Recognising a bacterial polyketide cyclase at the site considered here is a problem of mixed chemistry. Its helices, strands and loops place aromatic and aliphatic side chains among acidic and amide groups, so a binder must cover nonpolar surface while compensating any polar group that it deprives of water.

The target sequence is MMQVQHVSRYIHRSPSEVQAFAANPANLPQWAAGLAGSEVTRDGERWLATAPFGRVSIRFCADNPFGVMDHDVELEDGTLFHNPMRVVPNGEGSELTFTLFRQADMSDEQFAADRQAVENDLETLKALLEGPAATSES

The starting binder, a nanobody, has the sequence EVQLVESGGGLVQPGGSLRLSCTASGMISNINIMGWYRQAPGNQRELAATITSAGTTNYADSVKGRFTISRDKNTVYLQMNSLKPEDTAVYYCHLKRIAGLSVADDYWGQGTQVTVSS

Folding the sequences together gives this model.
């Protein structure tokens, strides 16, 4: 069993609007700081990005009406990791959640830094979606 | 907490070689970028070379063909060949940790001086 933190943000947009934007891999460079400045291009059912930390492929879960935005990231050496992400209704808006798992031997300070980084990205995503230019076309 | 311990700097004649090393102590994420930045007097700190945890390298144009970055787990090496006076700078080890698709944090070494002079 691994320690887990669910990092969440309220977004004053419908769950379908949030899912349409956040689950579109072309939008990732706008809010995911690790992909800032990267080009993201479609390659069949996966998306390729050239980030400062290397080339990655990104595969989102199948299109669904349940607010599931889980995706896998694969590095060039075949290292694979999974990012669980969900959106659910919350009043007139949405609650978006990223599930962060603590890796073995990670210090408390490192895990807190990981949480803060995810919080910062979700805050950027919130700002984009609540702004006048937030549109998503898949 | 991650600490970066650098070594290998020094004084060398033009055309010479140096090998820098940097070891990251502490836990680092599965996805990270280690590398070397340099800062000459009066200039901004600039990228020299990076290597990801997956082994993908990136080089500034000014060092391509002369510098080679390599990595063994948490230790990164910079082999600097055919050194020029323009390579004189403080060389900083850098580690950037990635969480999900976010930048979790980054760490800098204290720097090691490289001086290329006859």
């Amino acid at each position: 069993m691994m320690q887990v933190q669910h990092v969440s943000r309220y977004i004053h947009r419908s769950p379908s609007e949030v899912q349409a934007f956040a689950a579109n891999p072309a939008n990732l460079p706008q809010w995911a700081a690790g992909l800032a400045g990267s080009e993201v291009t479609r390659d069949g059912e996966r998306w390729l990005a050239t980030a400062p930390f290397g080339r990655v492929s990104i595969r989102f879960c199948a299109d669904n009406p349940f607010g599931v935005m889980d995706h896998d990231v694969e590095l060039e050496d075949g290292t694979l990791f999974h990012n669980p992400m969900r959106v659910v209704p919350n009043g007139e808006g949405s609650e978006l959640t990223f599930t962060l798992f603590r890796q073995a031997d990670m210090s408390d300070e490192q895990f807190a830094a990981d949480r803060q980084a995810v919080e910062n990205d979700l805050e950027t995503l919130k700002a984009l979606l609540e702004g006048p230019a937030a549109t998503s076309e898949s | 907490e991650v600490q970066l311990v650098e070594s290998g700097g020094g004084l060398v004649q033009p055309g010479g070689s140096l090998r820098l090393s940097c070891t990251a102590s502490g836990m680092i994420s599965n996805i990270n970028i280690m590398g070397w930045y340099r800062q000459a007097p009066g200039n901004q700190r600039e990228l020299a070379a990076t290597i990801t945890s997956a082994g993908t390298t990136n080089y500034a144009d000014s060092v391509k063909g002369r510098f080679t970055i390599s990595r063994d787990k948490n230790t990164v090496y910079l082999q600097m060949n055919s050194l020029k006076p323009e390579d004189t700078a403080v060389y900083y080890c850098h580690l950037k940790r990635i969480a999900g698709l976010s930048v979790a944090d980054d760490y800098w070494g204290q720097g090691t001086q490289v001086t290329v002079s006859s």

All structures and binding effects here are model predictions, and experiments might show otherwise. Residues are numbered sequentially along each chain, without an antibody numbering scheme. Each variant is made from, and compared with, the working design, which is the best obtained so far.

With T56K, in the binder's CDR2 loop, the modelled interface is essentially unchanged. A small hydroxyl-bearing side chain becomes long and cationic, but neither the starting nanobody nor the variant can be placed reliably on the target, so their contacts cannot be compared. The replacement is dropped.

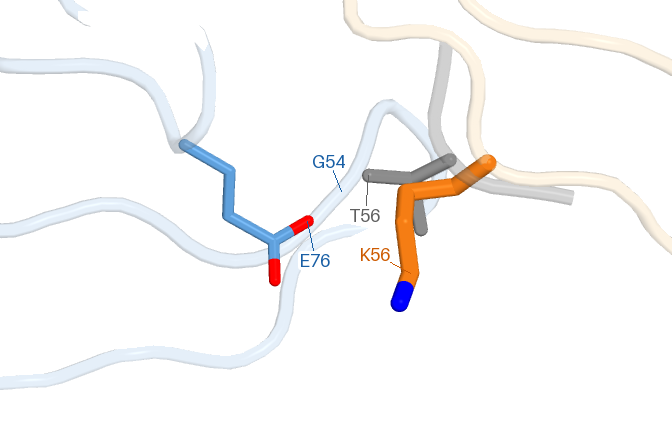
T56K is shown with target Gly54 and Glu76, with the old side chain gray, the new one orange and target residues blue. The close-ups each come from a single predicted structure, whose polar contacts are dashed; the text counts only contacts that most of the models share.

I31F+A104V, in CDR1 and CDR3 respectively, is predicted to be harmless but brings no gain. Both positions acquire nonpolar bulk, yet the binding orientation remains uncertain and the starting sequence stands.

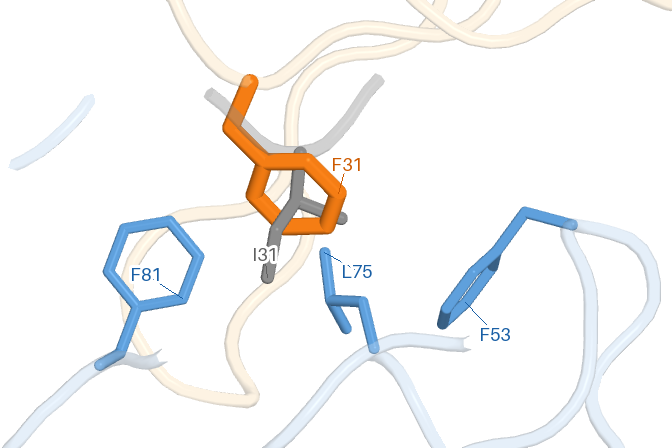
I31F is shown with target Phe53, Leu75 and Phe81.

The CDR3 pair L101M+Y107F is predicted to diminish binding and is discarded. It exchanges a branched side chain for a flexible thioether and removes a phenolic hydroxyl. Without a dependable structure, the loss has no explanation in contacts.

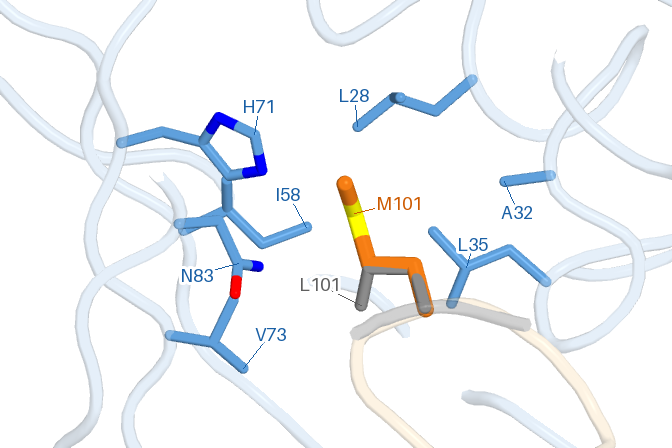
L101M is shown with target Leu28, Leu35, His71 and Val73.

Under V103N, also in CDR3, the modelled interface deteriorates. An amide replaces a hydrophobic group, but the nanobody's placement is too uncertain to show why this matters. The valine stays.

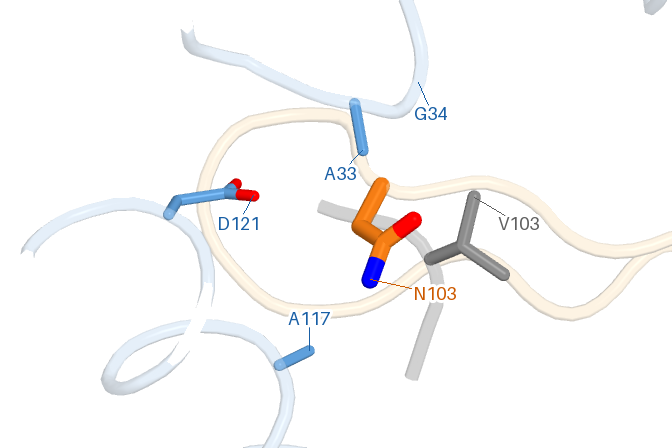
V103N is shown with target Ala33, Gly34, Ala117 and Asp121.

G26Q+R97W+A104N+Y107F is predicted to be harmful. CDR1 loses a flexible glycine, while CDR3 gives up a positive charge and a hydroxyl and gains an amide. The orientation is still unresolved, no single replacement can be blamed, and none is kept.

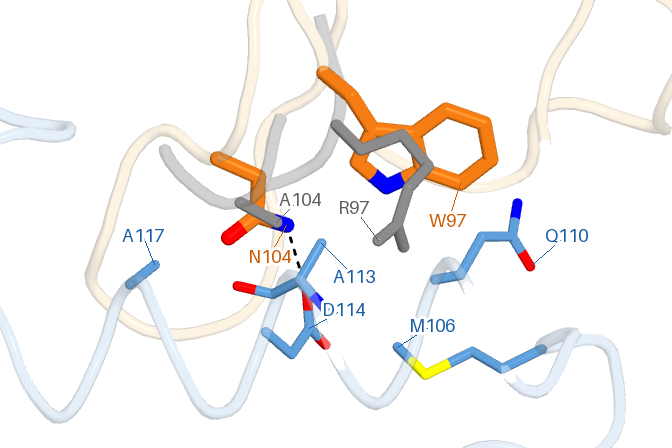
R97W and A104N are shown with target Met106, Gln110, Ala113, Asp114 and Ala117.

With T52G, in CDR2, the modelled interface improves, and the variant becomes the working design. The nanobody now adopts a credible position, although its Gly52 only grazes target Phe53. So faint a contact suggests an indirect benefit: removing the branched threonine side chain may relieve crowding or allow the loop another conformation.

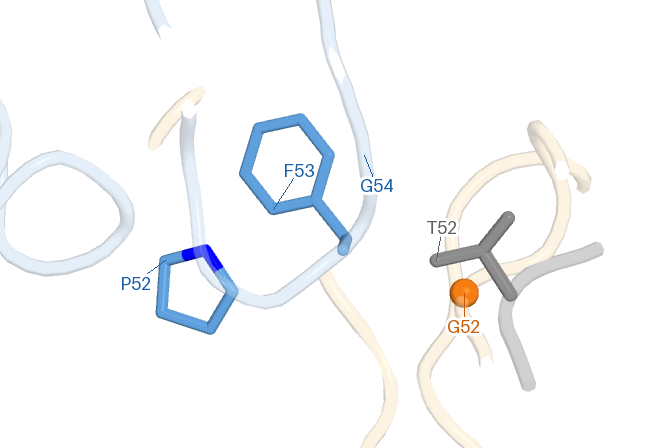
T52G is shown with target Pro52, Phe53 and Gly54.

A99V, in CDR3, is predicted to boost binding greatly and is carried forward. Valine rests against target Asp114, as alanine did, but contacts shift elsewhere. Binder Ile31 reaches target Thr79 and binder Tyr107 hydrogen-bonds to target Gln110, while binder Met27 and Ala104 part from target Asp105 and Asp114, respectively. The β-branched side chain may restrict CDR3 and thereby adjust how the whole nanobody sits.

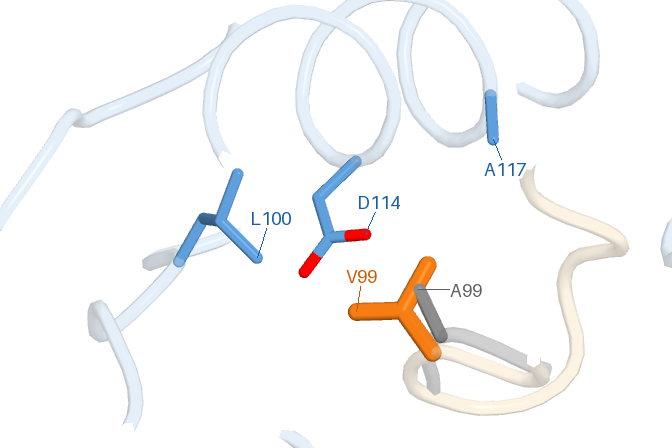
A99V is shown with target Leu100, Asp114 and Ala117.

Under M27R+I98N, the modelled interface deteriorates sharply, and the variant is rejected. In the working design, CDR1 Met27 lies against target Gln103, Met106 and Gln110, with a backbone hydrogen bond to the last, and CDR3 Ile98 meets target Phe53. With both positions made polar, no reliable placement remains. Lost nonpolar packing is a plausible cause, though either replacement could be responsible.

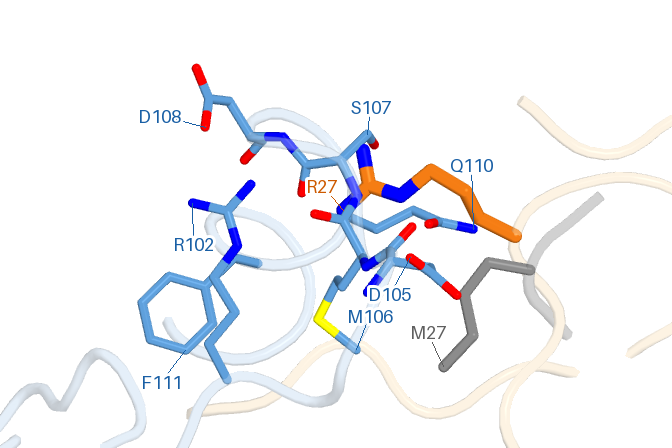
M27R, laid onto the earlier design's pose, is shown with target Asp105, Met106 and Gln110.

The CDR1 pair M27F+I31V is predicted to be helpful and enters the working design. Binder Phe27 preserves the methionine's contacts and adds target Asp105. The shorter Val31 gives up target Thr79 but still meets Phe53, Leu75 and Phe81, and binder Thr56 gains a hydrogen bond to target Glu76. The broad aromatic ring may cover its patch more fully, but its contribution cannot be separated from that of the valine.

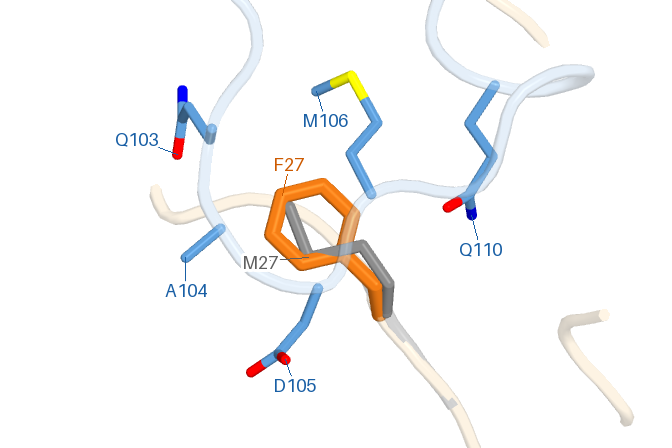
M27F is shown with target Gln103, Asp105, Met106 and Gln110.

I33L+G100Y leaves predicted binding about the same and is not adopted. In CDR1, leucine touches target Pro52 and Phe53 just as isoleucine did. In CDR3, where glycine only skimmed target Phe81 and Asn83, tyrosine lies against Phe81, His82, Asn83, Phe98 and Leu100 and hydrogen-bonds to the backbone of Phe101. Binder Leu101 also reaches target Phe81. However, the hydrogen bonds from binder Thr56 and Tyr107 to target Glu76 and Gln110 disappear, perhaps offsetting the added packing.

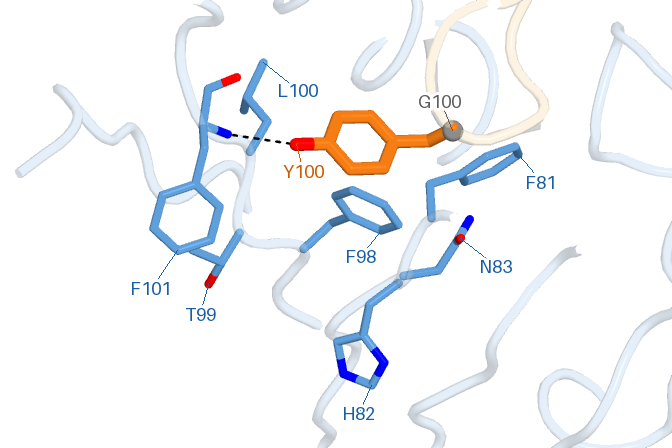
G100Y is shown with target Phe81, His82, Asn83, Phe98, Leu100 and Phe101.

T56N is predicted to be harmless, with no advantage that would displace the threonine. Either CDR2 side chain touches target Gly54, but asparagine hydrogen-bonds to the backbone of target Ala51 instead of to Glu76. One polar interaction appears to substitute for another.

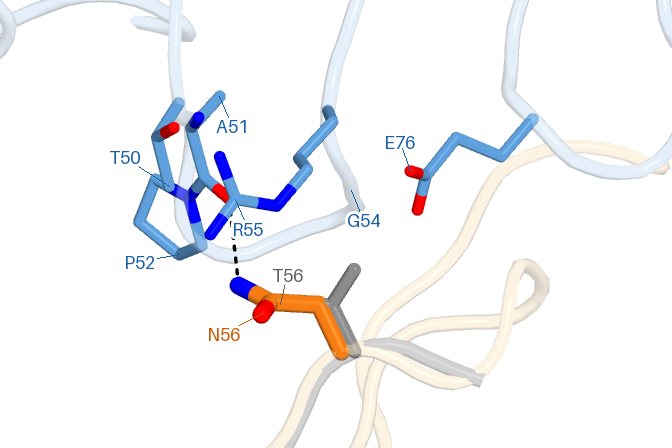
T56N is shown with target Ala51, Gly54 and Glu76.

S53R+S102M is predicted to diminish binding severely and is set aside. In CDR2, arginine makes only glancing contact with the target, much as serine did. In CDR3, Ser102 sits against target Ala117 and hydrogen-bonds to Asp121, whereas methionine spreads over target Phe98, Ala117, Val118 and Asp121 without that bond. Covering a carboxylate while removing its partner could be costly, although the arginine may also contribute.

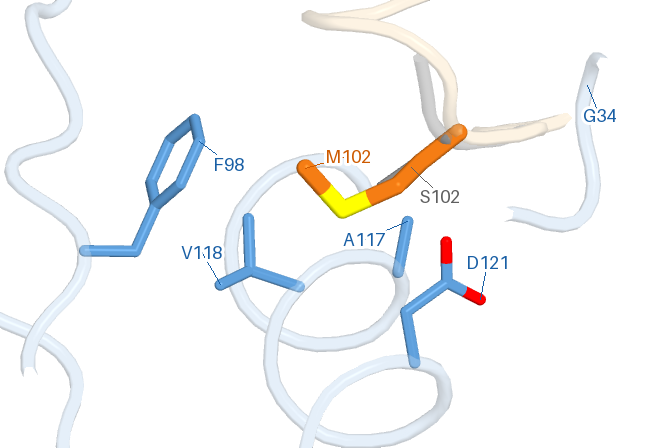
S102M is shown with target Phe98, Ala117, Val118 and Asp121.

With F27I+S102R, the modelled interface deteriorates markedly, and neither replacement is retained. Binder Ile27 holds on to target Gln110 but loses Gln103, Asp105 and Met106. Binder Arg102 forms a salt bridge with target Asp114 and touches Ala117 and Val118, yet lacks the hydrogen bond to Asp121. Binder Val31 also leaves target Phe81, and binder Ala54 leaves target Leu75 and Asp77. The new charge pair seems unable to repay such widespread losses.

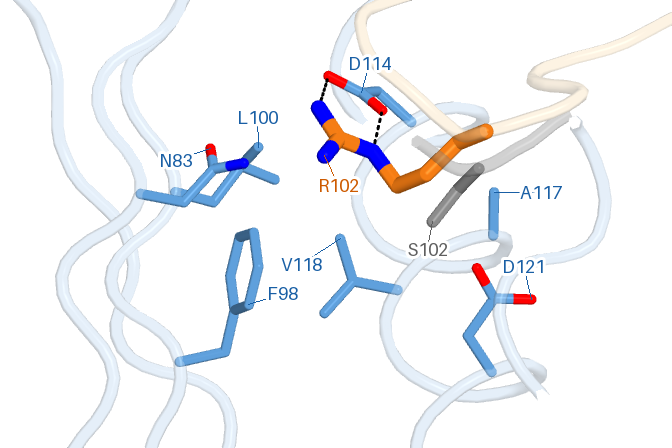
S102R is shown with target Asp114, Ala117, Val118 and Asp121.

G100Y alone makes no appreciable difference to predicted binding, so the working design keeps its glycine. The tyrosine now meets target Trp31, His71, Asn83 and Phe98 and hydrogen-bonds to His71. This region appears to accommodate the ring in more than one way, but filling the space does not by itself bring a gain.

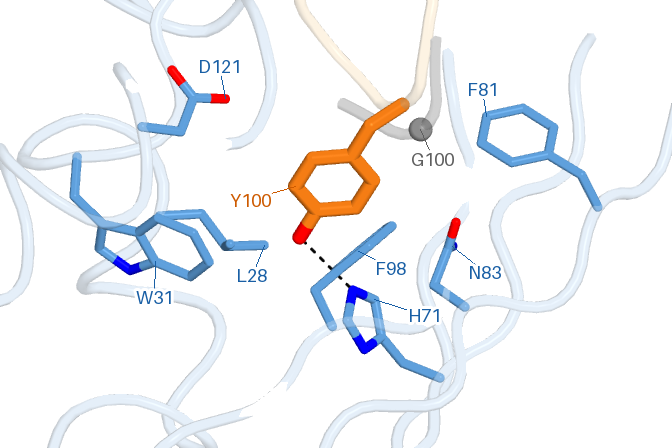
G100Y is shown with target Trp31, His71, Asn83 and Phe98.

I33L+K96L+I98F+G100Y is predicted to boost binding, and all four replacements are kept. Binder Tyr100 returns to the packing partners it had in I33L+G100Y, now hydrogen-bonding to the backbones of both target Thr99 and Phe101. Binder Phe98 retains the isoleucine's contact with target Phe53 and adds Gly34, while binder Leu33 touches only target Pro52. Binder Leu101 gains target Phe81, and binder Thr56 loses its bond to target Glu76. Position 96, in CDR3, makes no persistent target contact as lysine or leucine. Since I33L+G100Y was neutral, the gain seems to require K96L, I98F or both, perhaps because they shape CDR3 around the tyrosine.

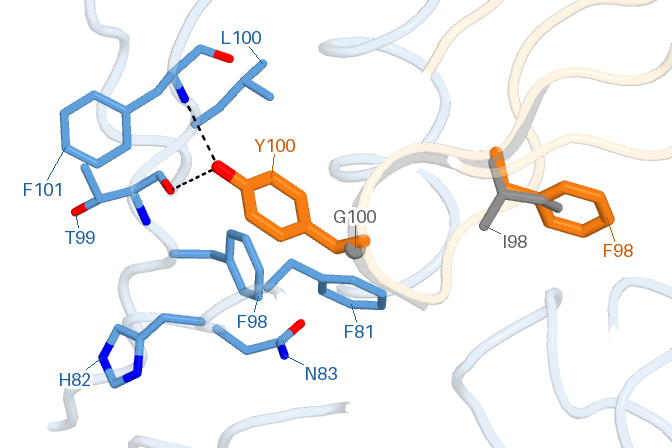
G100Y and I98F are shown with target Phe81, His82, Asn83, Phe98, Thr99, Leu100 and Phe101.

This variant is the best overall, with a confidently modelled interface and far better predicted binding than the starting nanobody. It carries M27F+I31V+I33L+T52G+K96L+I98F+A99V+G100Y.

Its sequence is EVQLVESGGGLVQPGGSLRLSCTASGFISNVNLMGWYRQAPGNQRELAATIGSAGTTNYADSVKGRFTISRDKNTVYLQMNSLKPEDTAVYYCHLLRFVYLSVADDYWGQGTQVTVSS

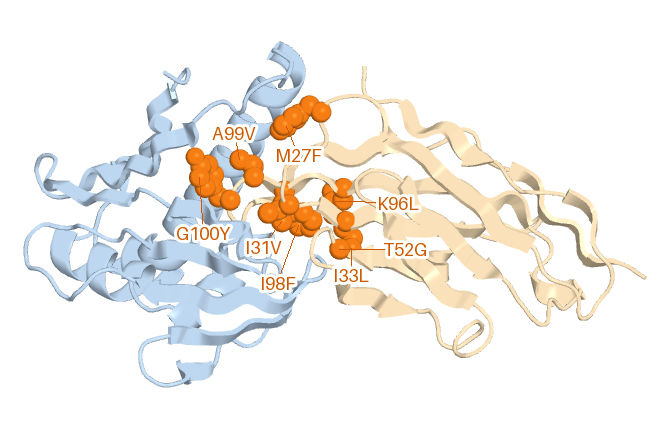
The whole final complex is shown with the target pale blue, the binder pale orange and side chains that differ from the start as orange spheres.

The predictions favor a binder that covers this site with nonpolar CDR1 and CDR3 side chains while supplying partners for its polar helical residues. The clearest individual preferences are glycine at binder position 52 and valine at 99. Supported only in combination are phenylalanine at 27, against target Gln103, Met106 and Gln110; valine at 31 and phenylalanine at 98, around target Phe53; and tyrosine at 100, against the target strands. In the final model, binder Leu101 meets target Leu28, Leu35, Val73 and Phe81, and binder Val103 meets target Ala33. Binder Arg97, Ser102 and Tyr107 provide the polar complement, pairing with target Asp114, Asp121 and Gln110, respectively, while position 56 tolerates other polar residues.

The predictions disfavor asparagine at binder position 103 and, on the evidence of combined replacements, polar residues at 27 and 98 or long side chains in place of Ser102. They favor added bulk only in some settings, since neither broader local packing nor a new salt bridge ensures a better modelled interface.